# Substitutions in a minibinder against a (2Fe-2S)-binding protein

The target is a (2Fe-2S)-binding protein from Mycobacteriales, or possibly one domain of it. Its binding site consists mostly of loops, with a patch of hydrophobic residues and cysteines bordered by charged side chains.

Target sequence: MATVTVQPSGVRFGAADGQTIMAAAEAAGYRWPTICGGNGECLVCHVEVLAHPDRLAPPSETESRAVRGISGDHGGRGDQVRLACQAAVHGDVVVRKRGVRARRQEPSA

Starting minibinder, 82 residues: SDDFEGFSPRERRRALRVLRPYVRLYRERGISSDAEVRRFIRRMFARHPEVLGITPEDFAGLSADNLRNNYRVMARYVRRNQ

Modelled complex:
């Protein structure tokens, strides 16, 4: 099981080998920013990979094309941009993403 | 590929309640400029600062074309689930 670390919040969660970043976050009780729910179209789930981009499965042509217009220099570093809903985890990785938060409990259900 | 594939039926209903009024507003006015797309997103988050875990910062690195595509995804979903 690999560890995904999310900066700047410091959120950490485990990912099974081949599990996507977003699926692992949701399984661990976090909500990941998304509009499309993980189909790779809305791009809201995008991350900058701060460390160990080689620990993510290579992006498909579809993902690569989709992220081409997203600046990987939010902090001016030119980091690789991936879609968290598509990027399968095969080792420890550090990503930049805001808005990853513990899911609210809905006790009235 | 399906819109909102990763959402449960309950999450989809909640998303529709949030999205419908904003999609309706922008459809009536037309989405024609980069500024209008960005304003739509800011306005939605001003009323719903945390929608499905999304904040305005999630759009900071997106180009106007990416944001326009996000609107089209939202509008398509609302239209299909009227």
């Amino acid at each position: 099981m690999a560890t995904v670390t999310v900066q700047p919040s410091g959120v950490r969660f485990g990912a099974a080998d081949g599990q996507t970043i977003m699926a692992a976050a949701e399984a661990a009780g976090y909500r990941w920013p998304t509009i499309c729910g993980g189909n790779g179209e809305c791009l809201v789930c995008h991350v900058e990979v701060l460390a160990h981009p080689d620990r993510l499965a290579p992006p498909s042509e579809t993902e690569s094309r989709a992220v081409r217009g997203i600046s990987g220099d939010h902090g001016g570093r030119g980091d690789q941009v991936r879609l968290a809903c598509q990027a399968a985890v095969h080792g420890d990785v550090v990503v930049r993403k805001r808005g990853v938060r513990a899911r609210r409990q809905e006790p009235s259900a | 590929s399906d819109d909102f594939e990763g959402f449960s039926p309950r999450e989809r209903r909640r998303a529709l309640r949030v999205l419908r009024p904003y999609v309706r507003l922008y459809r009536e006015r037309g989405i024609s400029s980069d500024a209008e797309v960005r304003r739509f997103i800011r306005r939605m988050f001003a009323r719903h600062p945390e929608v499905l875990g999304i904040t305005p910062e999630d759009f900071a690195g997106l180009s106007a074309d990416n944001l326009r595509n996000n609107y089209r995804v939202m509008a398509r979903y609302v239209r299909r689930n009227q």

All structures and binding outcomes described here are computed, and none comes from a laboratory measurement. Each round makes substitutions in the template, the best design so far, and is judged against it.

## Round 1

Problem: Binder loop residue Asp2 has no steady target contact, while Phe4 and Leu52, also in loops, only graze target Ile35 and Arg31, respectively. What does Asp2Glu/Phe4Leu/Leu52Val do?

Solution: Predicted binding is about the same, and the starting design remains the template. Glu2 and Leu4 make no lasting contact, and Val52 still grazes Arg31. These conservative substitutions probably have little to disturb.

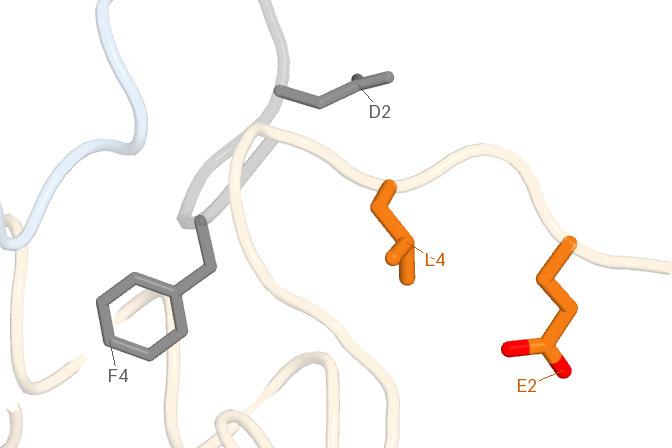
Phe4Leu/Asp2Glu, with the old binder laid onto the new pose, old side chains gray and new ones orange; target residues, blue in other close-ups, are too distant to appear. Only one of the repeated predictions is pictured each time, with dashes for its possible hydrogen bonds; the text follows the consensus of the predictions, so the two can differ.

## Round 2

Problem: In a binder loop, Asp58 rests against target Pro33 and Val44 and forms a salt bridge with target Lys97. How does Asp58Leu fare?

Solution: Predicted binding is weaker, so Asp58 stays. The variant cannot be placed reliably on the target, leaving its contacts unknown. Leucine might suit the nonpolar neighbours, but it cannot pair with lysine's charge, which may explain the loss.

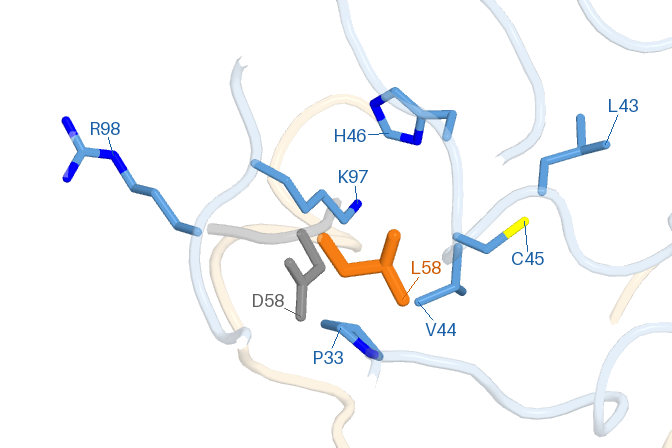
Asp58Leu laid onto the earlier pose, near target Pro33, Val44, Lys97 and Arg98.

## Round 3

Problem: Asn70, in binder helix 3, lies against target Ile35 and Cys42 and hydrogen-bonds to the Cys42 backbone. What follows from Asn70Lys?

Solution: The substitution reduces predicted binding and is not kept. No dependable pose emerges. A plausible reading is that the short, neutral amide fits against the target backbone, whereas lysine brings extra length and a charge to a largely nonpolar spot.

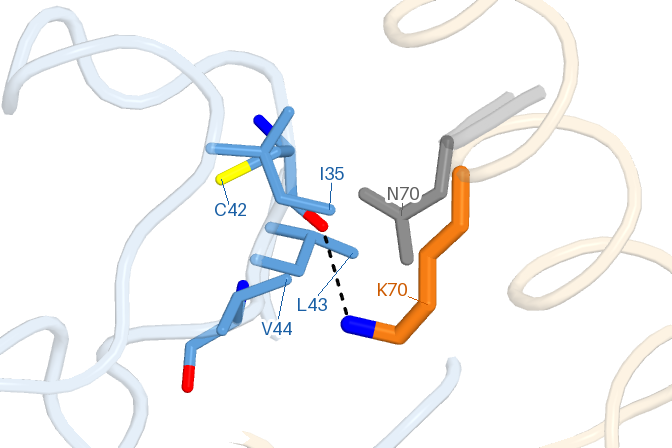
Asn70Lys beside target Ile35, Cys42, Leu43 and Val44.

## Round 4

Problem: In the binder's loops, Leu52 grazes target Arg31 and Phe59 meets target Ile35 and Val44. Helix residue Asn70 touches Ile35 and bonds to the target's Cys42 backbone. What is the effect of Leu52Asn/Phe59Tyr/Asn70Tyr?

Solution: Predicted binding is reduced, and the template stands. The bound arrangement is uncertain. Tyr70 may crowd the space that asparagine fits, or Tyr59 may bury a hydroxyl, but the three effects cannot be separated.

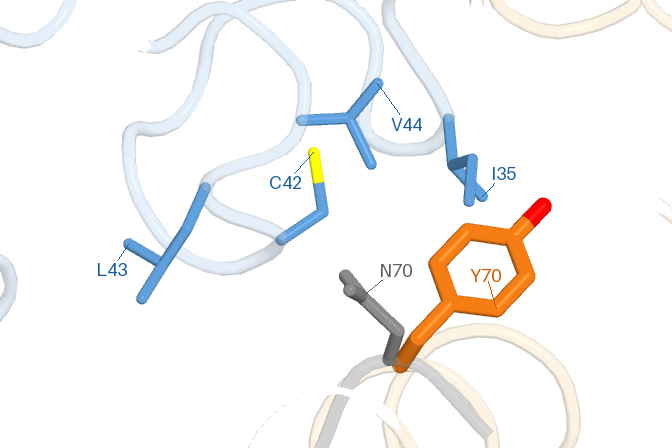
Asn70Tyr laid onto the earlier pose, with target Ile35, Cys42, Leu43 and Val44.

## Round 5

Problem: Val73, in binder helix 3, sits against target Cys36 and Glu41. Val73Ile adds one carbon. How does predicted binding respond?

Solution: It is much stronger, and this variant becomes the template. Ile73 keeps both contacts and also reaches target Ile35 and Cys42, suggesting that it fills hydrophobic space that valine leaves open.

Elsewhere, binder Ser1 gains hydrogen bonds to target Asn39 and the Gly37 backbone, and the backbones of binder Phe4 and target Ile35 bond together. Binder Glu50 loses its salt bridge with target Arg101.

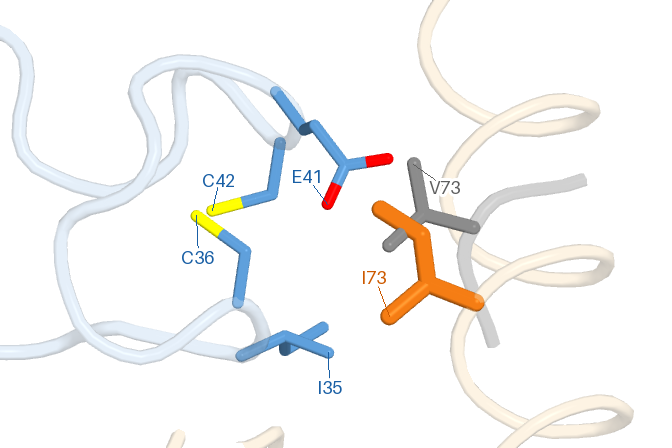
Val73Ile among target Ile35, Cys36, Glu41 and Cys42.

## Round 6

Problem: Binder loop residue Glu5 only brushes target Gly37. What happens when Glu5Arg reverses its charge?

Solution: Predicted binding improves, and Arg5 is carried forward. It settles against Gly37, binder Phe7 and Ile54 meet target Thr34, and binder Tyr77 bonds to the target's Ile35 backbone. The hydrogen bonds just gained by Ser1 and Phe4 disappear. The benefit could come from arginine itself or from removing glutamate and letting the loop resettle.

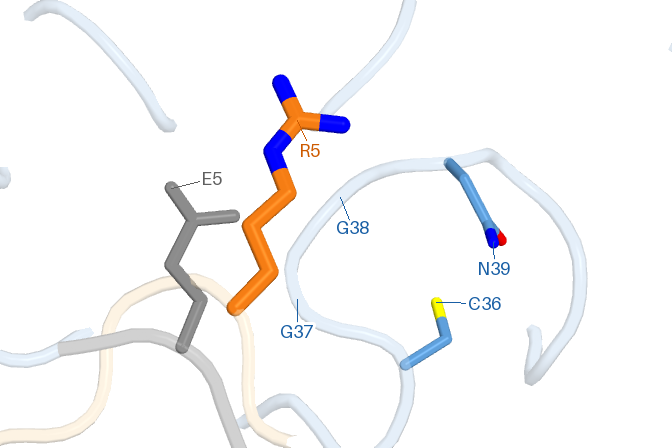
Glu5Arg near target Cys36, Gly37, Gly38 and Asn39.

## Round 7

Problem: Binder loop residue Gly6 skims target Arg103. In helix 3, Asn70 touches target Ile35 and bonds to the Cys42 backbone, while Tyr77 bonds to the Ile35 backbone. How does Gly6Glu/Asn70Tyr/Tyr77Arg compare with the template?

Solution: Predicted binding is far weaker, and all three substitutions are dropped. There is no trustworthy pose to inspect. Every variant replacing Asn70 loses ground, which makes it a suspect, although losing glycine's flexibility or the Tyr77 hydrogen bond could also contribute.

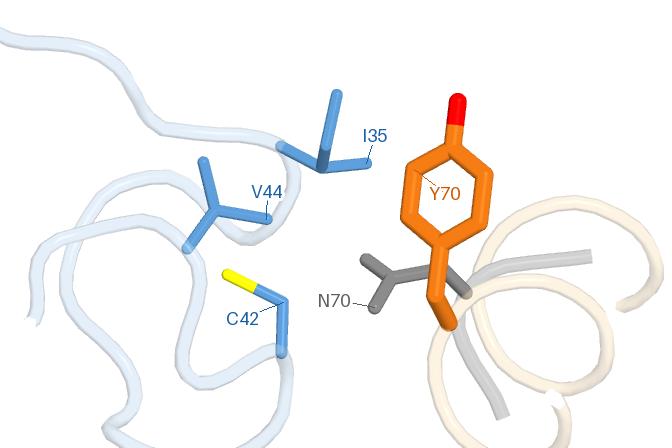
Asn70Tyr with target Ile35, Cys42 and Val44.

## Round 8

Problem: Asn69, in binder helix 3, hydrogen-bonds to the backbone of target Glu41. What does Asn69Tyr bring?

Solution: Predicted binding falls sharply, so Asn69 is retained. Tyr69 hydrogen-bonds to Glu41 and lies against it and target Cys42, but the original backbone bond is gone. Binder Phe7 and Ile54 leave target Thr34, and binder Phe45 leaves target Ile35.

There are gains too: binder Ile54 and Asp58 meet target Val44, and binder Glu50 pairs with target Arg101. The bulky ring probably shifts the interface into a poorer fit despite these contacts.

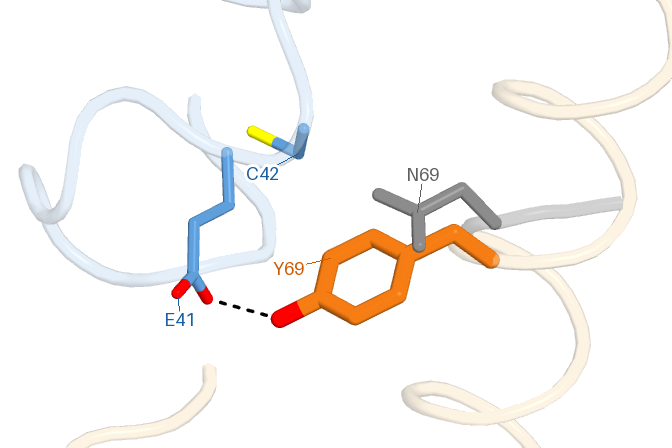
Asn69Tyr next to target Glu41 and Cys42.

## Round 9

Problem: Glu11, in binder helix 1, forms a salt bridge with target Arg103. Glu11Gln keeps the shape and removes the charge. What is the result?

Solution: Weaker predicted binding leaves the template as it is. Gln11 has no steady target contact. Binder Phe4 engages target Ile35 and binder Arg5 pairs with target Glu26, but binder Phe7 and Ile54 lose target Thr34, and Ile54 also loses Pro33. The missing salt bridge is a likely cost in this template.

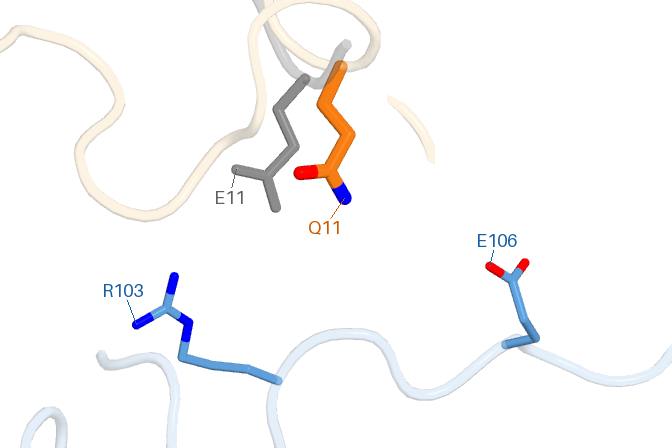
Glu11Gln with target Arg103 and Glu106.

## Round 10

Problem: Binder loop residue Asp3 has no steady contact, Glu11 in helix 1 pairs with target Arg103, and Tyr77 in helix 3 bonds to the target's Ile35 backbone. What does Asp3Met/Glu11Gln/Tyr77Ile do?

Solution: Predicted binding is stronger, and all three enter the template. Met3 lies against target Ile35, and its backbone hydrogen-bonds to target Arg31 and the Ile35 backbone. Gln11 meets target Glu106, while Ile77 only grazes Ile35. Binder Arg5 gains target Met22 and a salt bridge with Glu26; binder Phe7 and Phe45 lose Thr34 and Ile35, respectively.

Methionine may anchor the loop on the hydrophobic patch, but no single substitution can be credited. Since Glu11Gln alone reduces predicted binding, its partners seem to offset or alter its effect.

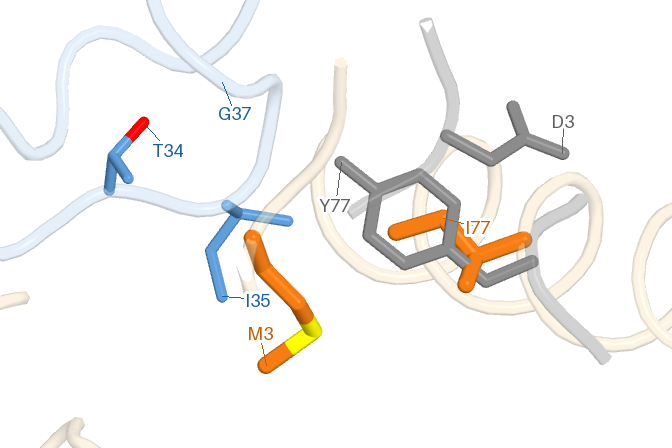
Asp3Met/Tyr77Ile, with the old binder laid onto the new pose, near target Thr34, Ile35 and Gly37.

## Round 11

Problem: His48, in a binder loop, makes no sustained contact with the target. How does His48Asn fare?

Solution: Predicted binding is essentially unchanged, and His48 stays. Asn48 finds no steady partner either, so this exchange of polar side chains probably falls outside the interface.

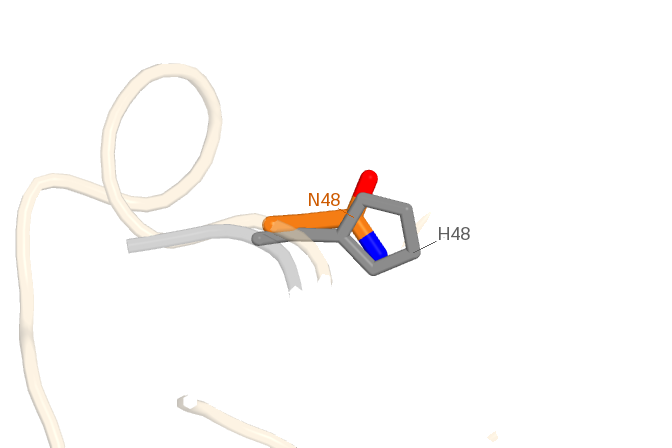
His48Asn, with no target residue near enough to draw.

## Round 12

Problem: The backbone of binder loop residue Ala60 hydrogen-bonds to target His46. What follows from Ala60Asn?

Solution: The variant is about level in predicted binding and is not adopted. Asn60 preserves the bond, presumably because a backbone interaction does not require alanine's side chain. Binder Ser8 loses its packing against target Glu106 without evident cost.

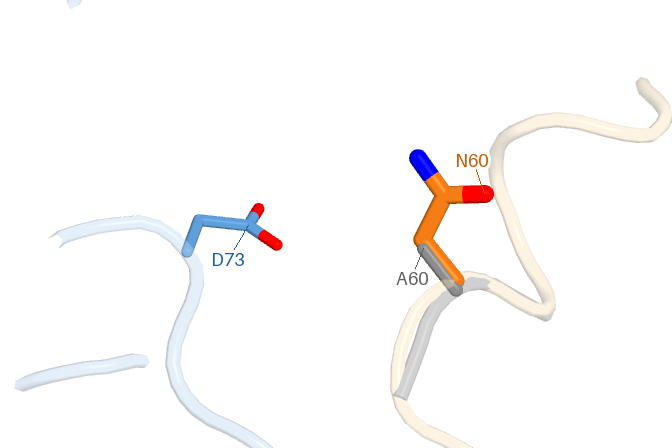
Ala60Asn with target Asp73.

## Round 13

Problem: Gln11, in binder helix 1, rests against target Glu106. What is the effect of adding a positive charge with Gln11Lys?

Solution: Predicted binding hardly moves, so Gln11 remains. Lys11 only brushes Glu106, and binder Ser8 no longer packs against that residue. No salt bridge forms, perhaps because the flexible lysine is as well accommodated by water.

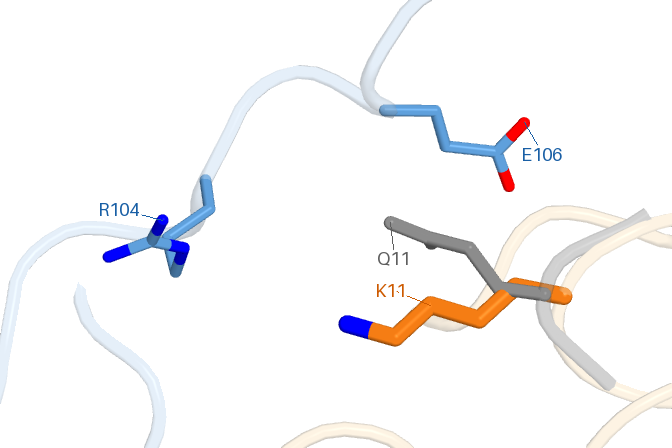
Gln11Lys near target Arg104 and Glu106.

## Round 14

Problem: Binder loop residue Arg5 touches target Met22, Glu26, Thr34 and Gly37, with a salt bridge to Glu26 and a hydrogen bond to the Gly37 backbone. What happens with Arg5Ser?

Solution: Predicted binding is about the same, and the template keeps Arg5. Ser5 merely skims target Glu26 and Arg31, so the contacts do not explain the outcome. The gain in round 6 may owe more to removing glutamate than to adding arginine, although the template has since changed.

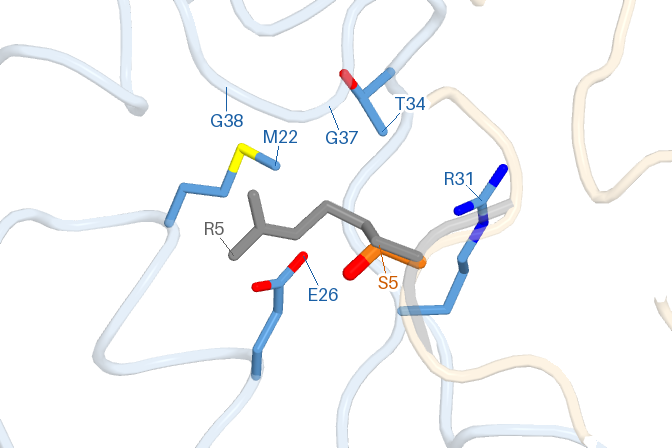
Arg5Ser among target Met22, Glu26, Arg31, Thr34 and Gly37.

## Round 15

Problem: Binder loop residue Gly53 hydrogen-bonds through its backbone to target Arg31 and Arg101. How does Gly53Ser compare?

Solution: There is no clear change in predicted binding, and Gly53 is kept. Ser53 holds both bonds and leans on Arg31. Binder Ile54 loses packing with target Pro33 and Thr34, as does binder Ser8 with target Glu106, so gains and losses may cancel.

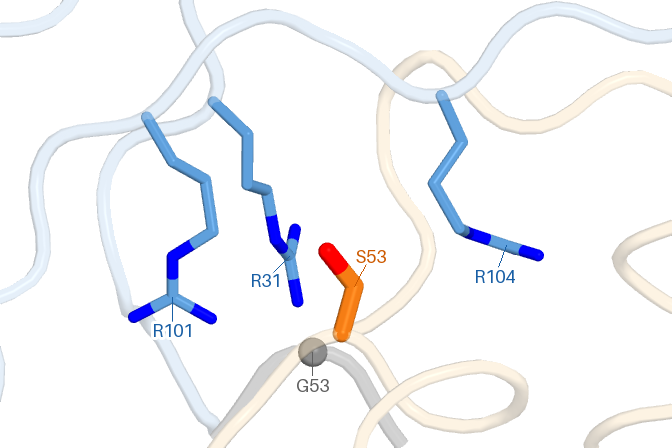
Gly53Ser with target Arg31, Arg101 and Arg104.

## Round 16

Problem: Ser8, in a binder loop, sits against target Glu106 and hydrogen-bonds to it. What does Ser8Thr do?

Solution: Predicted binding holds roughly steady, and Ser8 stays. Thr8 keeps the hydrogen bond but not the packing, suggesting that either small hydroxyl-bearing residue serves here.

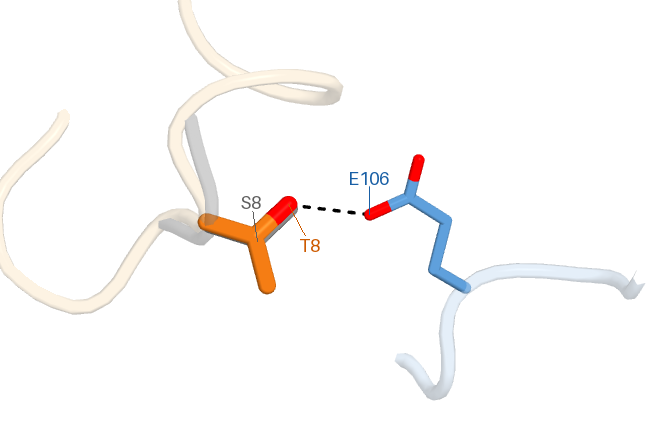
Ser8Thr beside target Glu106.

## What the target wants from a binder

The best design is the template from round 10, carrying Asp3Met/Glu5Arg/Glu11Gln/Val73Ile/Tyr77Ile. Its predicted binding is far stronger than the starting design's, and its interface is modelled with confidence.

Final sequence: SDMFRGFSPRQRRRALRVLRPYVRLYRERGISSDAEVRRFIRRMFARHPEVLGITPEDFAGLSADNLRNNYRIMARIVRRNQ

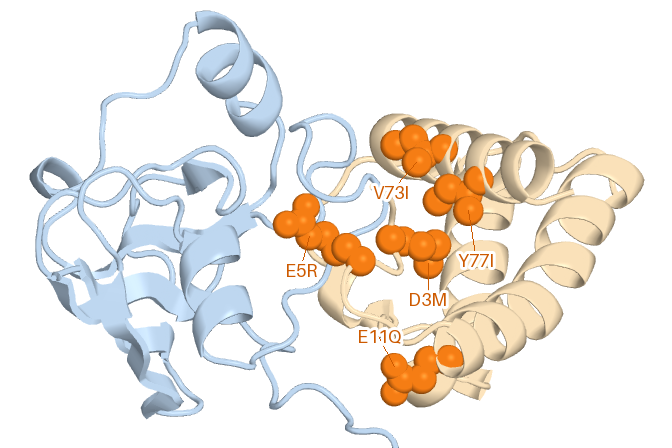
The final complex, with the target pale blue, the binder pale orange and side chains that differ from the start as orange spheres.

The predictions favor a close fit between binder helix 3 and target Ile35, Cys36, Glu41 and Cys42. Isoleucine at binder position 73 gives the clearest gain, and compact asparagines at 69 and 70 bond to the target backbone. Binder Ile54, Phe59, Leu62 and Met74 supply surrounding hydrophobic contacts, though none is tested alone.

Outside that helix, the predictions favor aspartate over leucine at 58 and a residue such as arginine or serine in place of glutamate at 5. Met3, Gln11 and Ile77 are supported only as a set. Positions 8, 48, 53 and 60 tolerate the small polar replacements tried.

The substitutions to avoid, according to the predictions, are long or bulky side chains at 69 and 70, leucine at 58, and removal of the Glu11 charge with no accompanying change.